# Notebook: a nanobody against a protein transporter

The target is a protein transporter, possibly a single domain of it. The binder is a nanobody, a single antibody domain that grips mainly through three loops, CDR1 to CDR3. Numbering runs sequentially along each chain. Structures and outcomes alike are computed by a model, not measured, and real binding may differ.

Target sequence: MNTEDNQSQIEFTDPIVTQSIFLENTEPSKKEKEHGGNIKFQINAGNSDPTEQGQFIASTVMLTVSNMDDEEGNLVNESNNDPFLIRVTVQADFRWPSNTNADRQKAFLHINAPALLLSYARTHIAVVTEPTRFKAQHIPFIDFTEHNE

Starting binder sequence: QVQLVETGGGLVQTGGSLRLSCKASGRLFILLDMGWFRQAPGKERDFVAKIFSAGNVATYADSVKGRFTISRDNASNMVYLLMNNLKPEDTAVYYCAAVKEGNNNSRSPSDYKYWGQGTQVTVSS

Folding the sequences together gives this model.
Amino acid sequence: MNTEDNQSQIEFTDPIVTQSIFLENTEPSKKEKEHGGNIKFQINAGNSDPTEQGQFIASTVMLTVSNMDDEEGNLVNESNNDPFLIRVTVQADFRWPSNTNADRQKAFLHINAPALLLSYARTHIAVVTEPTRFKAQHIPFIDFTEHNE
Amino acid sequence: QVQLVETGGGLVQTGGSLRLSCKASGRLFILLDMGWFRQAPGKERDFVAKIFSAGNVATYADSVKGRFTISRDNASNMVYLLMNNLKPEDTAVYYCAAVKEGNNNSRSPSDYKYWGQGTQVTVSS
Repeated sequence: MNTEDNQSQIEFTDPIVTQSIFLENTEPSKKEKEHGGNIKFQINAGNSDPTEQGQFIASTVMLTVSNMDDEEGNLVNESNNDPFLIRVTVQADFRWPSNTNADRQKAFLHINAPALLLSYARTHIAVVTEPTRFKAQHIPFIDFTEHNE
Repeated sequence: QVQLVETGGGLVQTGGSLRLSCKASGRLFILLDMGWFRQAPGKERDFVAKIFSAGNVATYADSVKGRFTISRDNASNMVYLLMNNLKPEDTAVYYCAAVKEGNNNSRSPSDYKYWGQGTQVTVSS
């Protein structure tokens, strides 16, 4: 016997774009070298410290997709070999039950929420790039389960 | 190249408040995550707070949650650390730091590329 009604699901607000930057590379030879095919994107995620809100814990999660960053944090758009520079950040507010265990919360914040936001960023990038000379750009699959150092 | 200059340190009584400021030079400020670290005498630099380059998303060391607030003003290239309810344990040199946007929860000094000279905060009992 028994069925159990359960538990509140993770809730989130509709994702919004907080940064959207597209610039063609200013060097003519770079524009001719690439038609936008194999650009390597950096994908980065972050979140606010989780806070209690009654029976829920809440956090804002953000994800940035960019080829404007270099490994040293310099402005590289002048020396970047890509035909264009792009940076998109998407964020949403998330809530989950306050009794969620710490490991599941960590996996959610570092894997599931970023993966959700990436689908929105991917769509936004395709829309923004479609009317350009490079046409719609597609982000490759990203595995957020990696624990690289 | 980014240069960081901290101001606003000083002597304050236990329970008091202080606001640190960090001026960043360079047009790349909007691409950088900004953080505050602190170093007590004889200790390593410890993470205090980080604010991401986009939005007002921030994360804090457990020892300062609820007491400290990091914020940024992209129009003036400023980062702030509002410190409330100060304790003697908060006595340290406070450093402004910057890192390229990248690692969620980067809390190690080795993840940060640019550093200020530091400003002393002393909390008297």

The site combines target strands, which offer Gln19, Gly46, Met62, Arg87 and Thr89, with loops, one of them running through the acidic stretch Asp69 to Glu72 and on to Leu75. In the starting model, binder CDR1 reaches Leu75 and Arg87. In CDR2, Phe52 lies on Gly46 and Met62, Val57 sits among Asn47, Ser48, Thr60 and Met62, and Thr59 hydrogen-bonds to Asp49. CDR3 adds Asn104, beside Ala45, Gly46 and Asn47. This design is the first running best.

## Arg27Glu with Thr59Asp

This mutant pairs Arg27Glu in CDR1 with Thr59Asp in CDR2. Think of the pair as a large predicted downgrade to binding; the running best stays. Arg27 had rested on target Leu75 and Thr59 had hydrogen-bonded to target Asp49, but the mutant has no reliable modelled pose. A likely factor is charge, since Asp59 would put one acid next to another. The two substitutions are not separated.

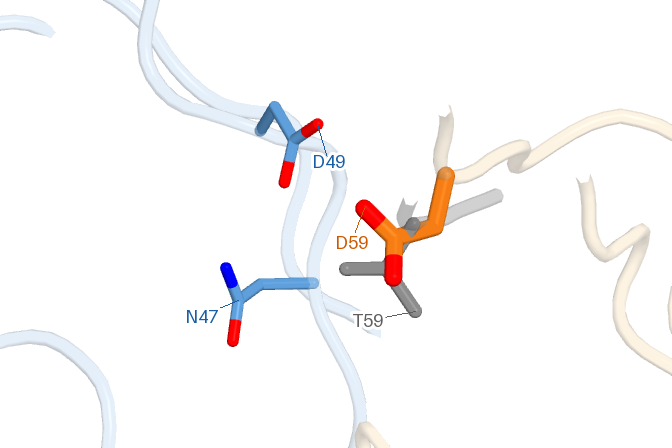
Close-up of Thr59Asp near target Asn47 and Asp49, with the old side chain gray, the new one orange and target residues blue. Here and below, any dashes link polar atoms that lie close in one sampled model; a bond that most other predictions lack is treated as absent in the text.

## Phe52Leu, Thr59Tyr and Lys113Arg

Two CDR2 substitutions, Phe52Leu and Thr59Tyr, join Lys113Arg in CDR3. Looking at the trio, the predicted binding verdict is strongly unfavorable, and the running best is kept. Phe52 covered target Gly46 and Met62, Thr59 bonded to Asp49, and Lys113 only grazed Glu71 and Glu72. No trustworthy placement of the mutant emerges. Leucine offers less surface than phenylalanine and no aromatic ring, which may contribute, though any of the three could be responsible.

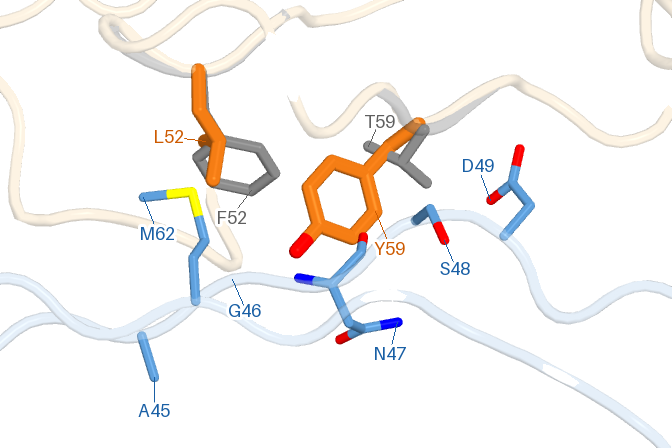
Close-up of Thr59Tyr and Phe52Leu, laid onto the earlier design's pose, with target Ala45, Gly46, Asn47, Ser48, Asp49 and Met62.

## Phe52Val, Ala58Ser and Thr59Pro

All three substitutions, Phe52Val, Ala58Ser and Thr59Pro, fall in CDR2. For this variant, the predicted binding affinity declines sharply, so nothing is carried forward. The model cannot settle on a pose. Before the change, Phe52 lay on target Gly46 and Met62, Thr59 held Asp49, and Ala58 made only slight contact with Asn47, Ser48 and Asp49. Proline's side chain cannot hydrogen-bond as threonine's does, so the link to Asp49 is probably lost; the share of each substitution remains unknown.

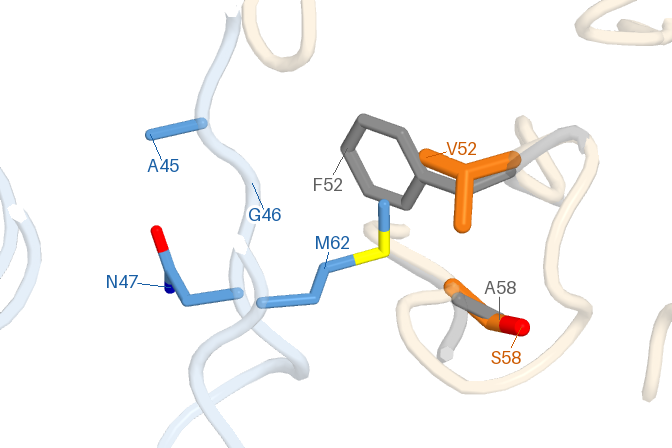
Close-up of Phe52Val and Ala58Ser, laid onto the earlier design's pose, with target Ala45, Gly46, Asn47 and Met62.

## Leu31Met with Ala54Pro

Here Leu31Met in CDR1 accompanies Ala54Pro in CDR2. The predicted binding outcome, with the running best as the point of comparison, is a clear gain, and both substitutions are carried forward. Leu31 touched only target Arg87; Met31 also reaches Met68, and its backbone hydrogen-bonds to Arg87. Pro54 keeps Gln19 and Thr89 and adds Thr18. Elsewhere, Leu28 now meets Asp70 and Asn56 hydrogen-bonds to Gln91. The added nonpolar contact plausibly helps, but the pair shares the credit.

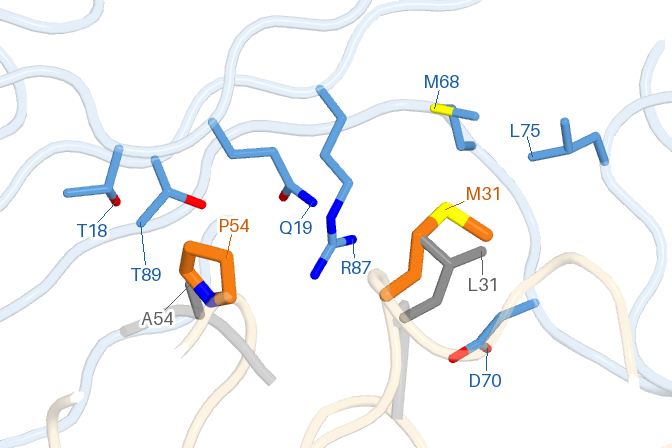
Close-up of Leu31Met and Ala54Pro with target Thr18, Gln19, Met68, Asp70, Leu75, Arg87 and Thr89.

## Ser53Asp, Val57Ile and Arg107Lys

The substitutions are Ser53Asp and Val57Ile in CDR2 and Arg107Lys in CDR3. Annotation for the binder: together they make it bind the target far worse, by prediction, and the running best is unchanged. Ser53 had hydrogen-bonded to target Arg87, Val57 had nestled among Asn47, Ser48, Thr60 and Met62, and Arg107 had formed a salt bridge with Asp49. The mutant's pose is unreliable. Charge alone does not explain this: Asp53 could suit Arg87, and Lys107 stays positive.

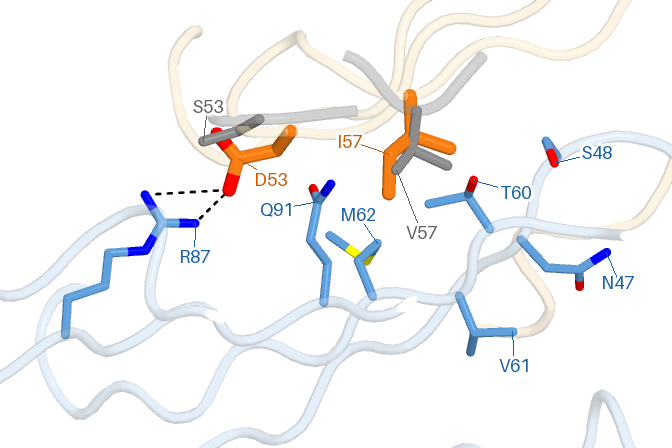
Close-up of Val57Ile and Ser53Asp with target Asn47, Ser48, Thr60, Val61, Met62, Arg87 and Gln91.

## Val57Ile, Asn105Gln and Tyr114Lys

Val57Ile in CDR2 is tried with Asn105Gln and Tyr114Lys in CDR3. Once these are in the sequence, affinity is predicted to be much lower; the running best holds. Yet Ile57 retains every contact of Val57 and adds target Gln91, while Gln105 gains a hydrogen bond to Asn47 and rests on His110. Lys114 loses Tyr114's light touch on Asp70 and Glu71. Also gone are Leu28's contact with Asp70, the Asn56 bond to Gln91 and the Asn104 bond to the backbone of Ala45. These polar losses may outweigh the gains.

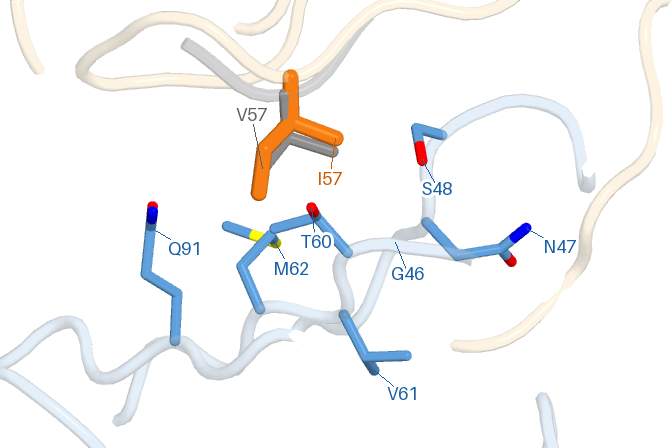
Close-up of Val57Ile with target Gly46, Asn47, Ser48, Thr60, Val61, Met62 and Gln91.

## Leu28Glu with Thr59Ser

Leu28Glu changes CDR1 and Thr59Ser changes CDR2. Think of this mutant as a predicted downgrade to binding, plain rather than drastic; neither substitution is kept. Leu28 rested on target Asp70, Gly73 and Leu75, whereas Glu28 only skims Gly73, Asn74 and Leu75. Ser59 preserves the hydrogen bond to Asp49. Lys100 gains Gly73, but the Asn56 bond to Gln91 and the Asn104 bond to Ala45 disappear. A negative side chain probably suits this acidic neighbourhood poorly.

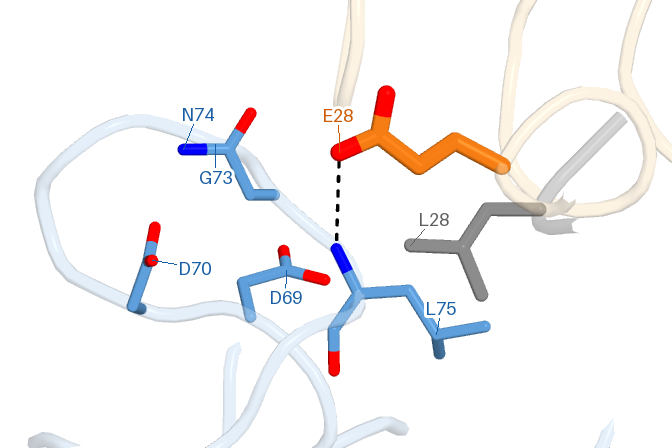
Close-up of Leu28Glu with target Asp69, Asp70, Gly73, Asn74 and Leu75.

## Phe52Leu with Asn56Thr

Both Phe52Leu and Asn56Thr sit in CDR2. Looking at the two together, the predicted binding verdict is heavily unfavorable, and the running best remains. The starting points were Phe52 against target Gly46 and Met62, and Asn56 hydrogen-bonded to Gln91. The variant gives no dependable pose. Losing the aromatic ring at 52 may matter, but Asn56Thr changes at the same time and could share the blame.

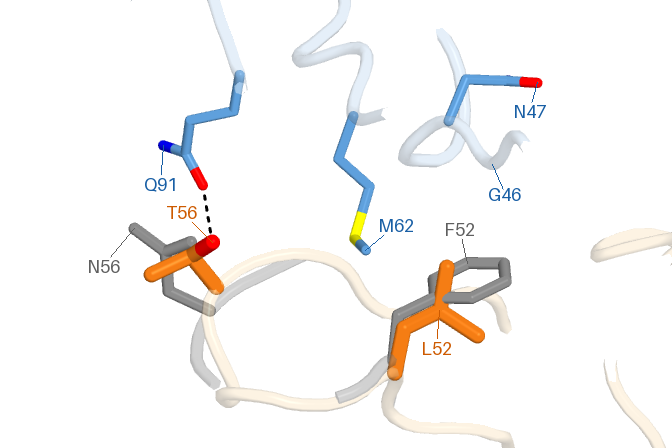
Close-up of Phe52Leu and Asn56Thr with target Gly46, Asn47, Met62 and Gln91.

## Leu28Phe, Phe52Leu and Val57Ile

This mutant carries Leu28Phe in CDR1 plus Phe52Leu and Val57Ile in CDR2. For the variant, predicted binding affinity drops by a large margin, leaving the running best in place. Leu28 had touched target Asp70, Gly73 and Leu75; Phe52 and Val57 had both lain against Met62. With the pose now uncertain, the new contacts cannot be read. Less surface at 52 is one possible cause, and the effect of Phe28 stays hidden.

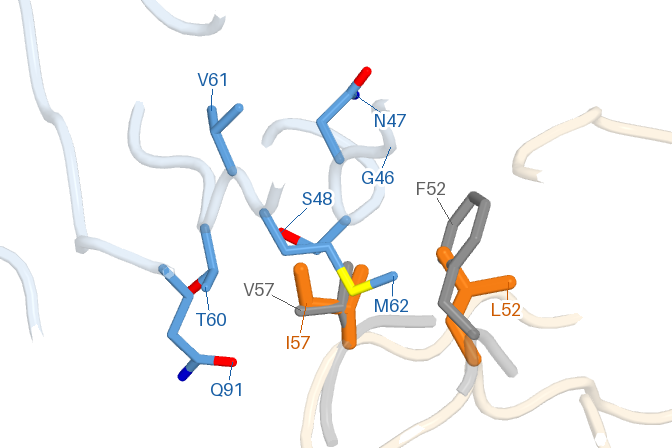
Close-up of Val57Ile and Phe52Leu with target Gly46, Asn47, Ser48, Thr60, Val61, Met62 and Gln91.

## Leu28Tyr, Ile30Tyr and Glu101Asp

Leu28Tyr and Ile30Tyr alter CDR1, and Glu101Asp alters CDR3. The predicted binding outcome, set against the running best, is a clear gain, so all three are carried forward. Tyr28 focuses on target Leu75, giving up Asp70 and Gly73. Tyr30 keeps its backbone hydrogen bond to Gln19 and adds contact with Ile21. Glu101 had faced the like charge of Glu71; Asp101 instead forms a salt bridge with Arg87. Lys100 also gains Asp69. Better charge pairing plausibly contributes, though the credit is shared.

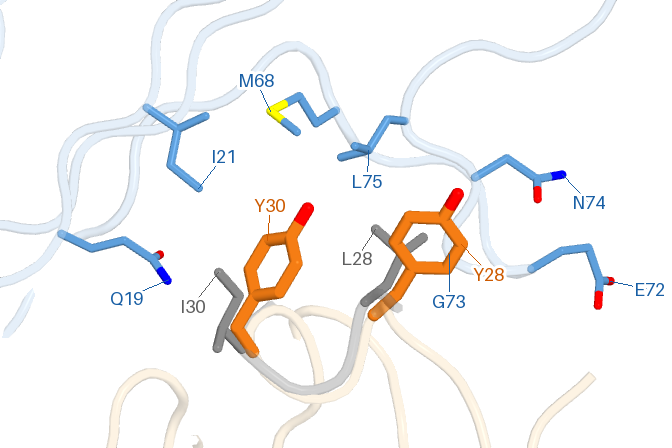
Close-up of Leu28Tyr and Ile30Tyr with target Gln19, Ile21, Met68, Glu72, Gly73, Asn74 and Leu75.

## Phe52Thr with Lys113Tyr

Phe52Thr in CDR2 meets Lys113Tyr in CDR3. Annotation for the binder: the pair is predicted to make it bind the target far worse, and the running best is retained. Phe52 had covered target Gly46 and Met62, while Lys113 brushed Glu71 and Glu72. The interface is no longer modelled with confidence. Threonine is smaller and more polar than phenylalanine, a likely poor match for Met62, but the loss of Lys113's positive charge is not ruled out.

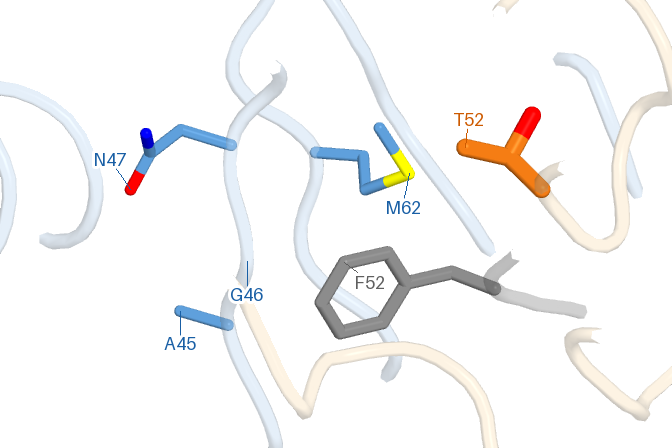
Close-up of Phe52Thr with target Ala45, Gly46, Asn47 and Met62.

## Tyr28Thr, Ser53Gly and Tyr114Asn

One substitution falls in each loop: Tyr28Thr in CDR1, Ser53Gly in CDR2 and Tyr114Asn in CDR3. Once they are in the sequence, affinity is predicted to be much lower, and none is kept. Thr28 still meets target Leu75. Gly53 loses the hydrogen bond to Arg87, Asn114 no longer grazes Glu72, and Lys100 parts from Asp69. The shared loss of aromatic surface and polar contact may explain the decline, without isolating a culprit.

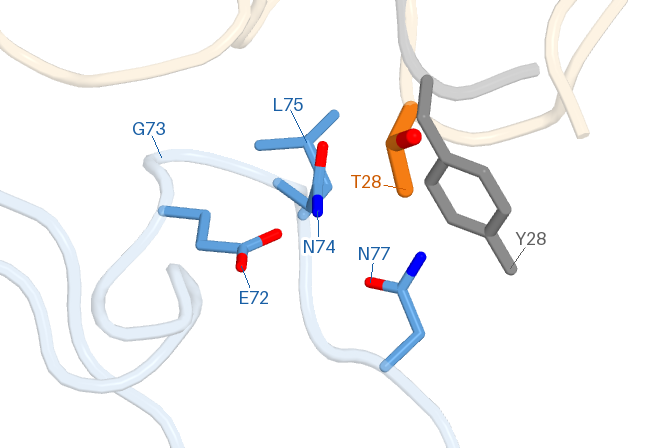
Close-up of Tyr28Thr with target Glu72, Gly73, Asn74, Leu75 and Asn77.

## Tyr30Gln, Phe52Ser and Val57Ile

Tyr30Gln modifies CDR1, while Phe52Ser and Val57Ile modify CDR2. Think of this trio as a large predicted downgrade to binding; the running best stands. Tyr30 had lain on target Ile21 with its backbone bonded to Gln19, and Phe52 and Val57 had shared Met62. The resulting pose is too uncertain to interpret. Two aromatic side chains give way to polar ones, a probable cost at these nonpolar contacts.

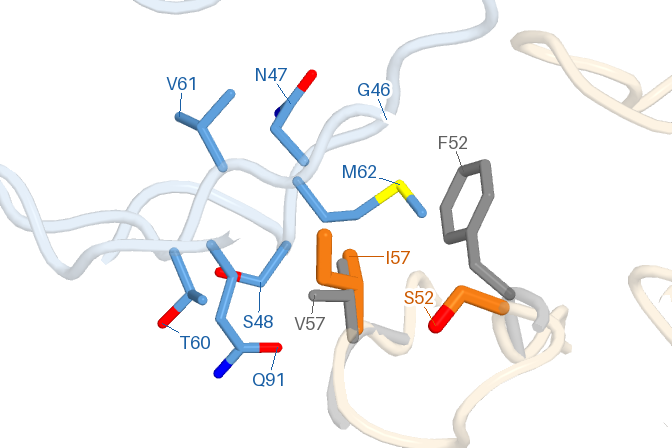
Close-up of Val57Ile and Phe52Ser, laid onto the earlier design's pose, with target Gly46, Asn47, Ser48, Thr60, Val61, Met62 and Gln91.

## Tyr28Ile, Met31Trp and Asn104Val

CDR1 takes Tyr28Ile and Met31Trp, and CDR3 takes Asn104Val. Looking at the combination, the predicted binding verdict is very unfavorable, so the running best is untouched. Tyr28 had contacted target Leu75, Met31 had bridged Met68 and Arg87, and Asn104 had hydrogen-bonded to the backbone of Ala45 and Gly46. No firm pose replaces these. Valine's side chain cannot hydrogen-bond, a plausible part of the loss, though bulky Trp31 may matter too.

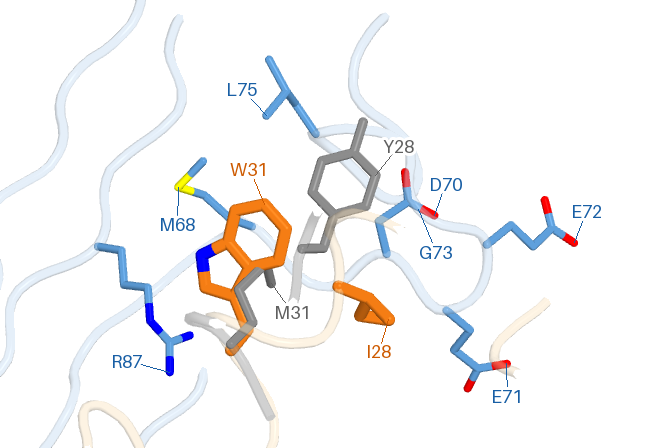
Close-up of Met31Trp and Tyr28Ile with target Met68, Asp70, Glu71, Glu72, Gly73, Leu75 and Arg87.

## Lys100Thr, Gly102Ser and Tyr114Trp

Three CDR3 substitutions arrive together: Lys100Thr, Gly102Ser and Tyr114Trp. For this variant, predicted binding affinity clearly improves, and all three are carried forward. Lys100 touched target Asp69 and bonded to the backbone of Asp70. Thr100 hydrogen-bonds to Asp69 and to the backbone of Gly73, and also contacts Leu75. Trp114 lies on Leu75, where Tyr114 had only skimmed Glu72; Ser102 makes slight contact with Asn44 and Ala45. Tyr30 gains Met68, Met31 gains Asp69 and Lys113 bonds to Asn74, while Ser53 loses Arg87. Greater nonpolar contact around Leu75 probably helps, but the trio is not dissected.

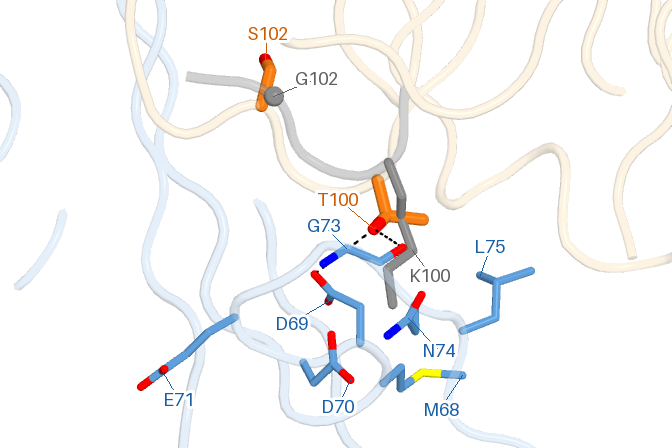
Close-up of Lys100Thr and Gly102Ser with target Met68, Asp69, Asp70, Glu71, Gly73, Asn74 and Leu75.

## Tyr30Phe, Val57Ser and Ser102Leu

Tyr30Phe lies in CDR1, Val57Ser in CDR2 and Ser102Leu in CDR3. The predicted binding outcome, compared with the running best, is a large loss, and nothing changes hands. Tyr30 had reached target Ile21 and Met68, Val57 had lain against Thr60 and Met62, and Ser102 had barely met Asn44 and Ala45. The mutant lacks a credible pose. Polar Ser57 is a likely poor partner for Met62, but its companions leave the cause open.

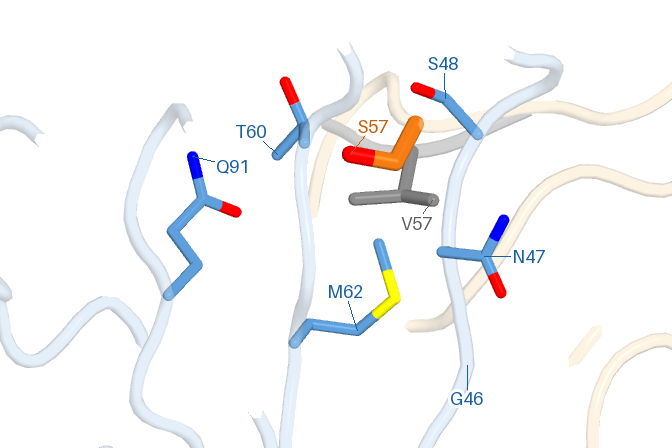
Close-up of Val57Ser with target Gly46, Asn47, Ser48, Thr60, Met62 and Gln91.

## Arg27Leu, Ala58Pro and Lys113Asn

Arg27Leu is in CDR1, Ala58Pro in CDR2 and Lys113Asn in CDR3. Annotation for the binder: this set is predicted to make it bind the target far worse, and the running best persists. Leu27 loses Arg27's slight contact with target Glu78, and Pro58 keeps only a light touch on Ser48 and Asp49. Asn113 still bonds to Asn74 and adds the backbone of Glu72 and Gly73. Val99 and Thr100 gain Gly73, but Tyr30 loses Met68. Removing two positive charges near target acids may outweigh the new bonds.

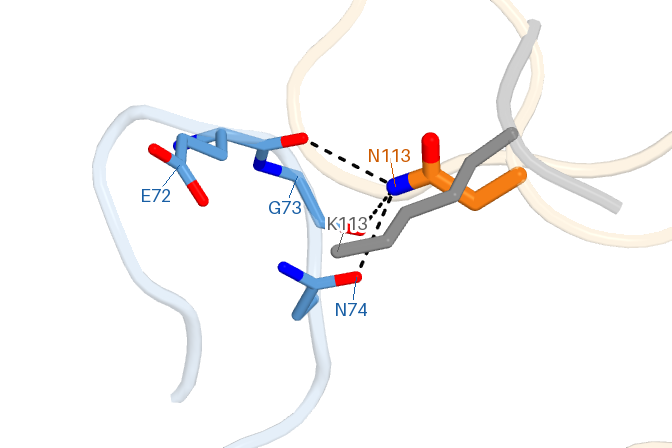
Close-up of Lys113Asn with target Glu72, Gly73 and Asn74.

## Tyr28Glu, Met31Ser and Thr100Ser

Tyr28Glu and Met31Ser change CDR1, and Thr100Ser changes CDR3. Once all three are in the sequence, affinity is predicted to be far lower, and none is adopted. Glu28 still contacts target Leu75. Ser31 keeps Arg87 but drops Met68, Asp69 and Leu75. Ser100 holds its bond to Asp69 and touches Gly73, yet loses Leu75 and the bond to Gly73's backbone. Lys113 also releases Asn74. The smaller, more polar side chains probably cover the nonpolar patch less well.

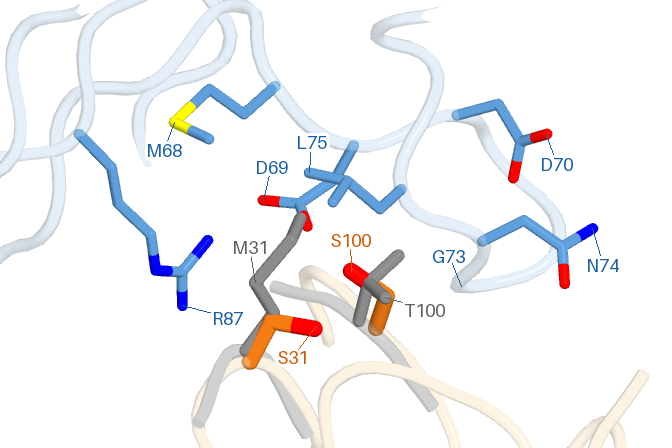
Close-up of Thr100Ser and Met31Ser with target Met68, Asp69, Asp70, Gly73, Asn74, Leu75 and Arg87.

## The final design

The overall best is the Lys100Thr, Gly102Ser and Tyr114Trp mutant, which also carries Leu28Tyr, Ile30Tyr, Leu31Met, Ala54Pro and Glu101Asp. It is predicted to bind far better than the starting design, with a confidently modelled interface.

Final binder sequence: QVQLVETGGGLVQTGGSLRLSCKASGRYFYMLDMGWFRQAPGKERDFVAKIFSPGNVATYADSVKGRFTISRDNASNMVYLLMNNLKPEDTAVYYCAAVTDSNNNSRSPSDYKWWGQGTQVTVSS

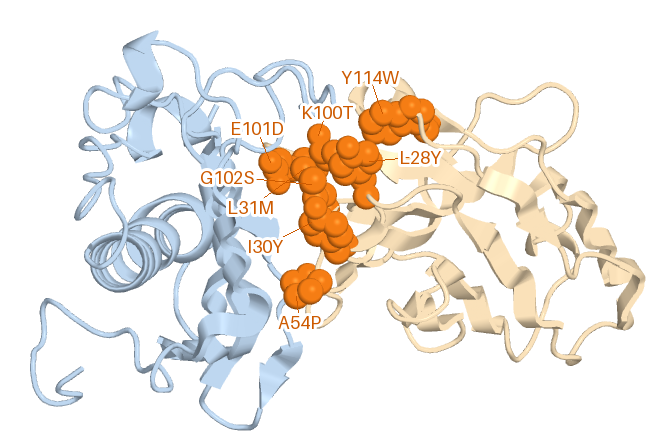
The whole final complex, with the target pale blue, the binder pale orange and the side chains that differ from the start shown as orange spheres.

## What this target wants from a binder

The predictions favor a nonpolar, partly aromatic surface over target Met62, Met68 and Leu75, edged by well-placed polar contacts. In CDR2, they favor keeping Phe52 and Val57. Leucine, valine, threonine and serine at 52 all appear in much weaker mutants, as do isoleucine and serine at 57, but always with companions, so the evidence is consistent rather than isolated. Pro54 belongs to a favorable pair.

Around Leu75, the favored set is Tyr28, Met31, Thr100 and Trp114, with Tyr30 nearby on Ile21 and Met68. Glutamate at 28 is best avoided beside the acidic loop, and small polar residues at 31 look unpromising, though neither was tested alone.

At Asp49, the predictions favor a hydrogen bond from Thr59 and a positive Arg107. Serine at 59 preserves the bond, but its mutant is still weaker; aspartate, tyrosine and proline there also come in losing combinations. Asn104, Arg27 and Lys113 seem worth keeping, on similarly shared evidence. Asp101 is less settled: its salt bridge to Arg87 accompanies a gain, yet in the final model it sits near the like charge of Asp69. A retained contact is no guarantee either, since several weaker mutants keep or even add contacts.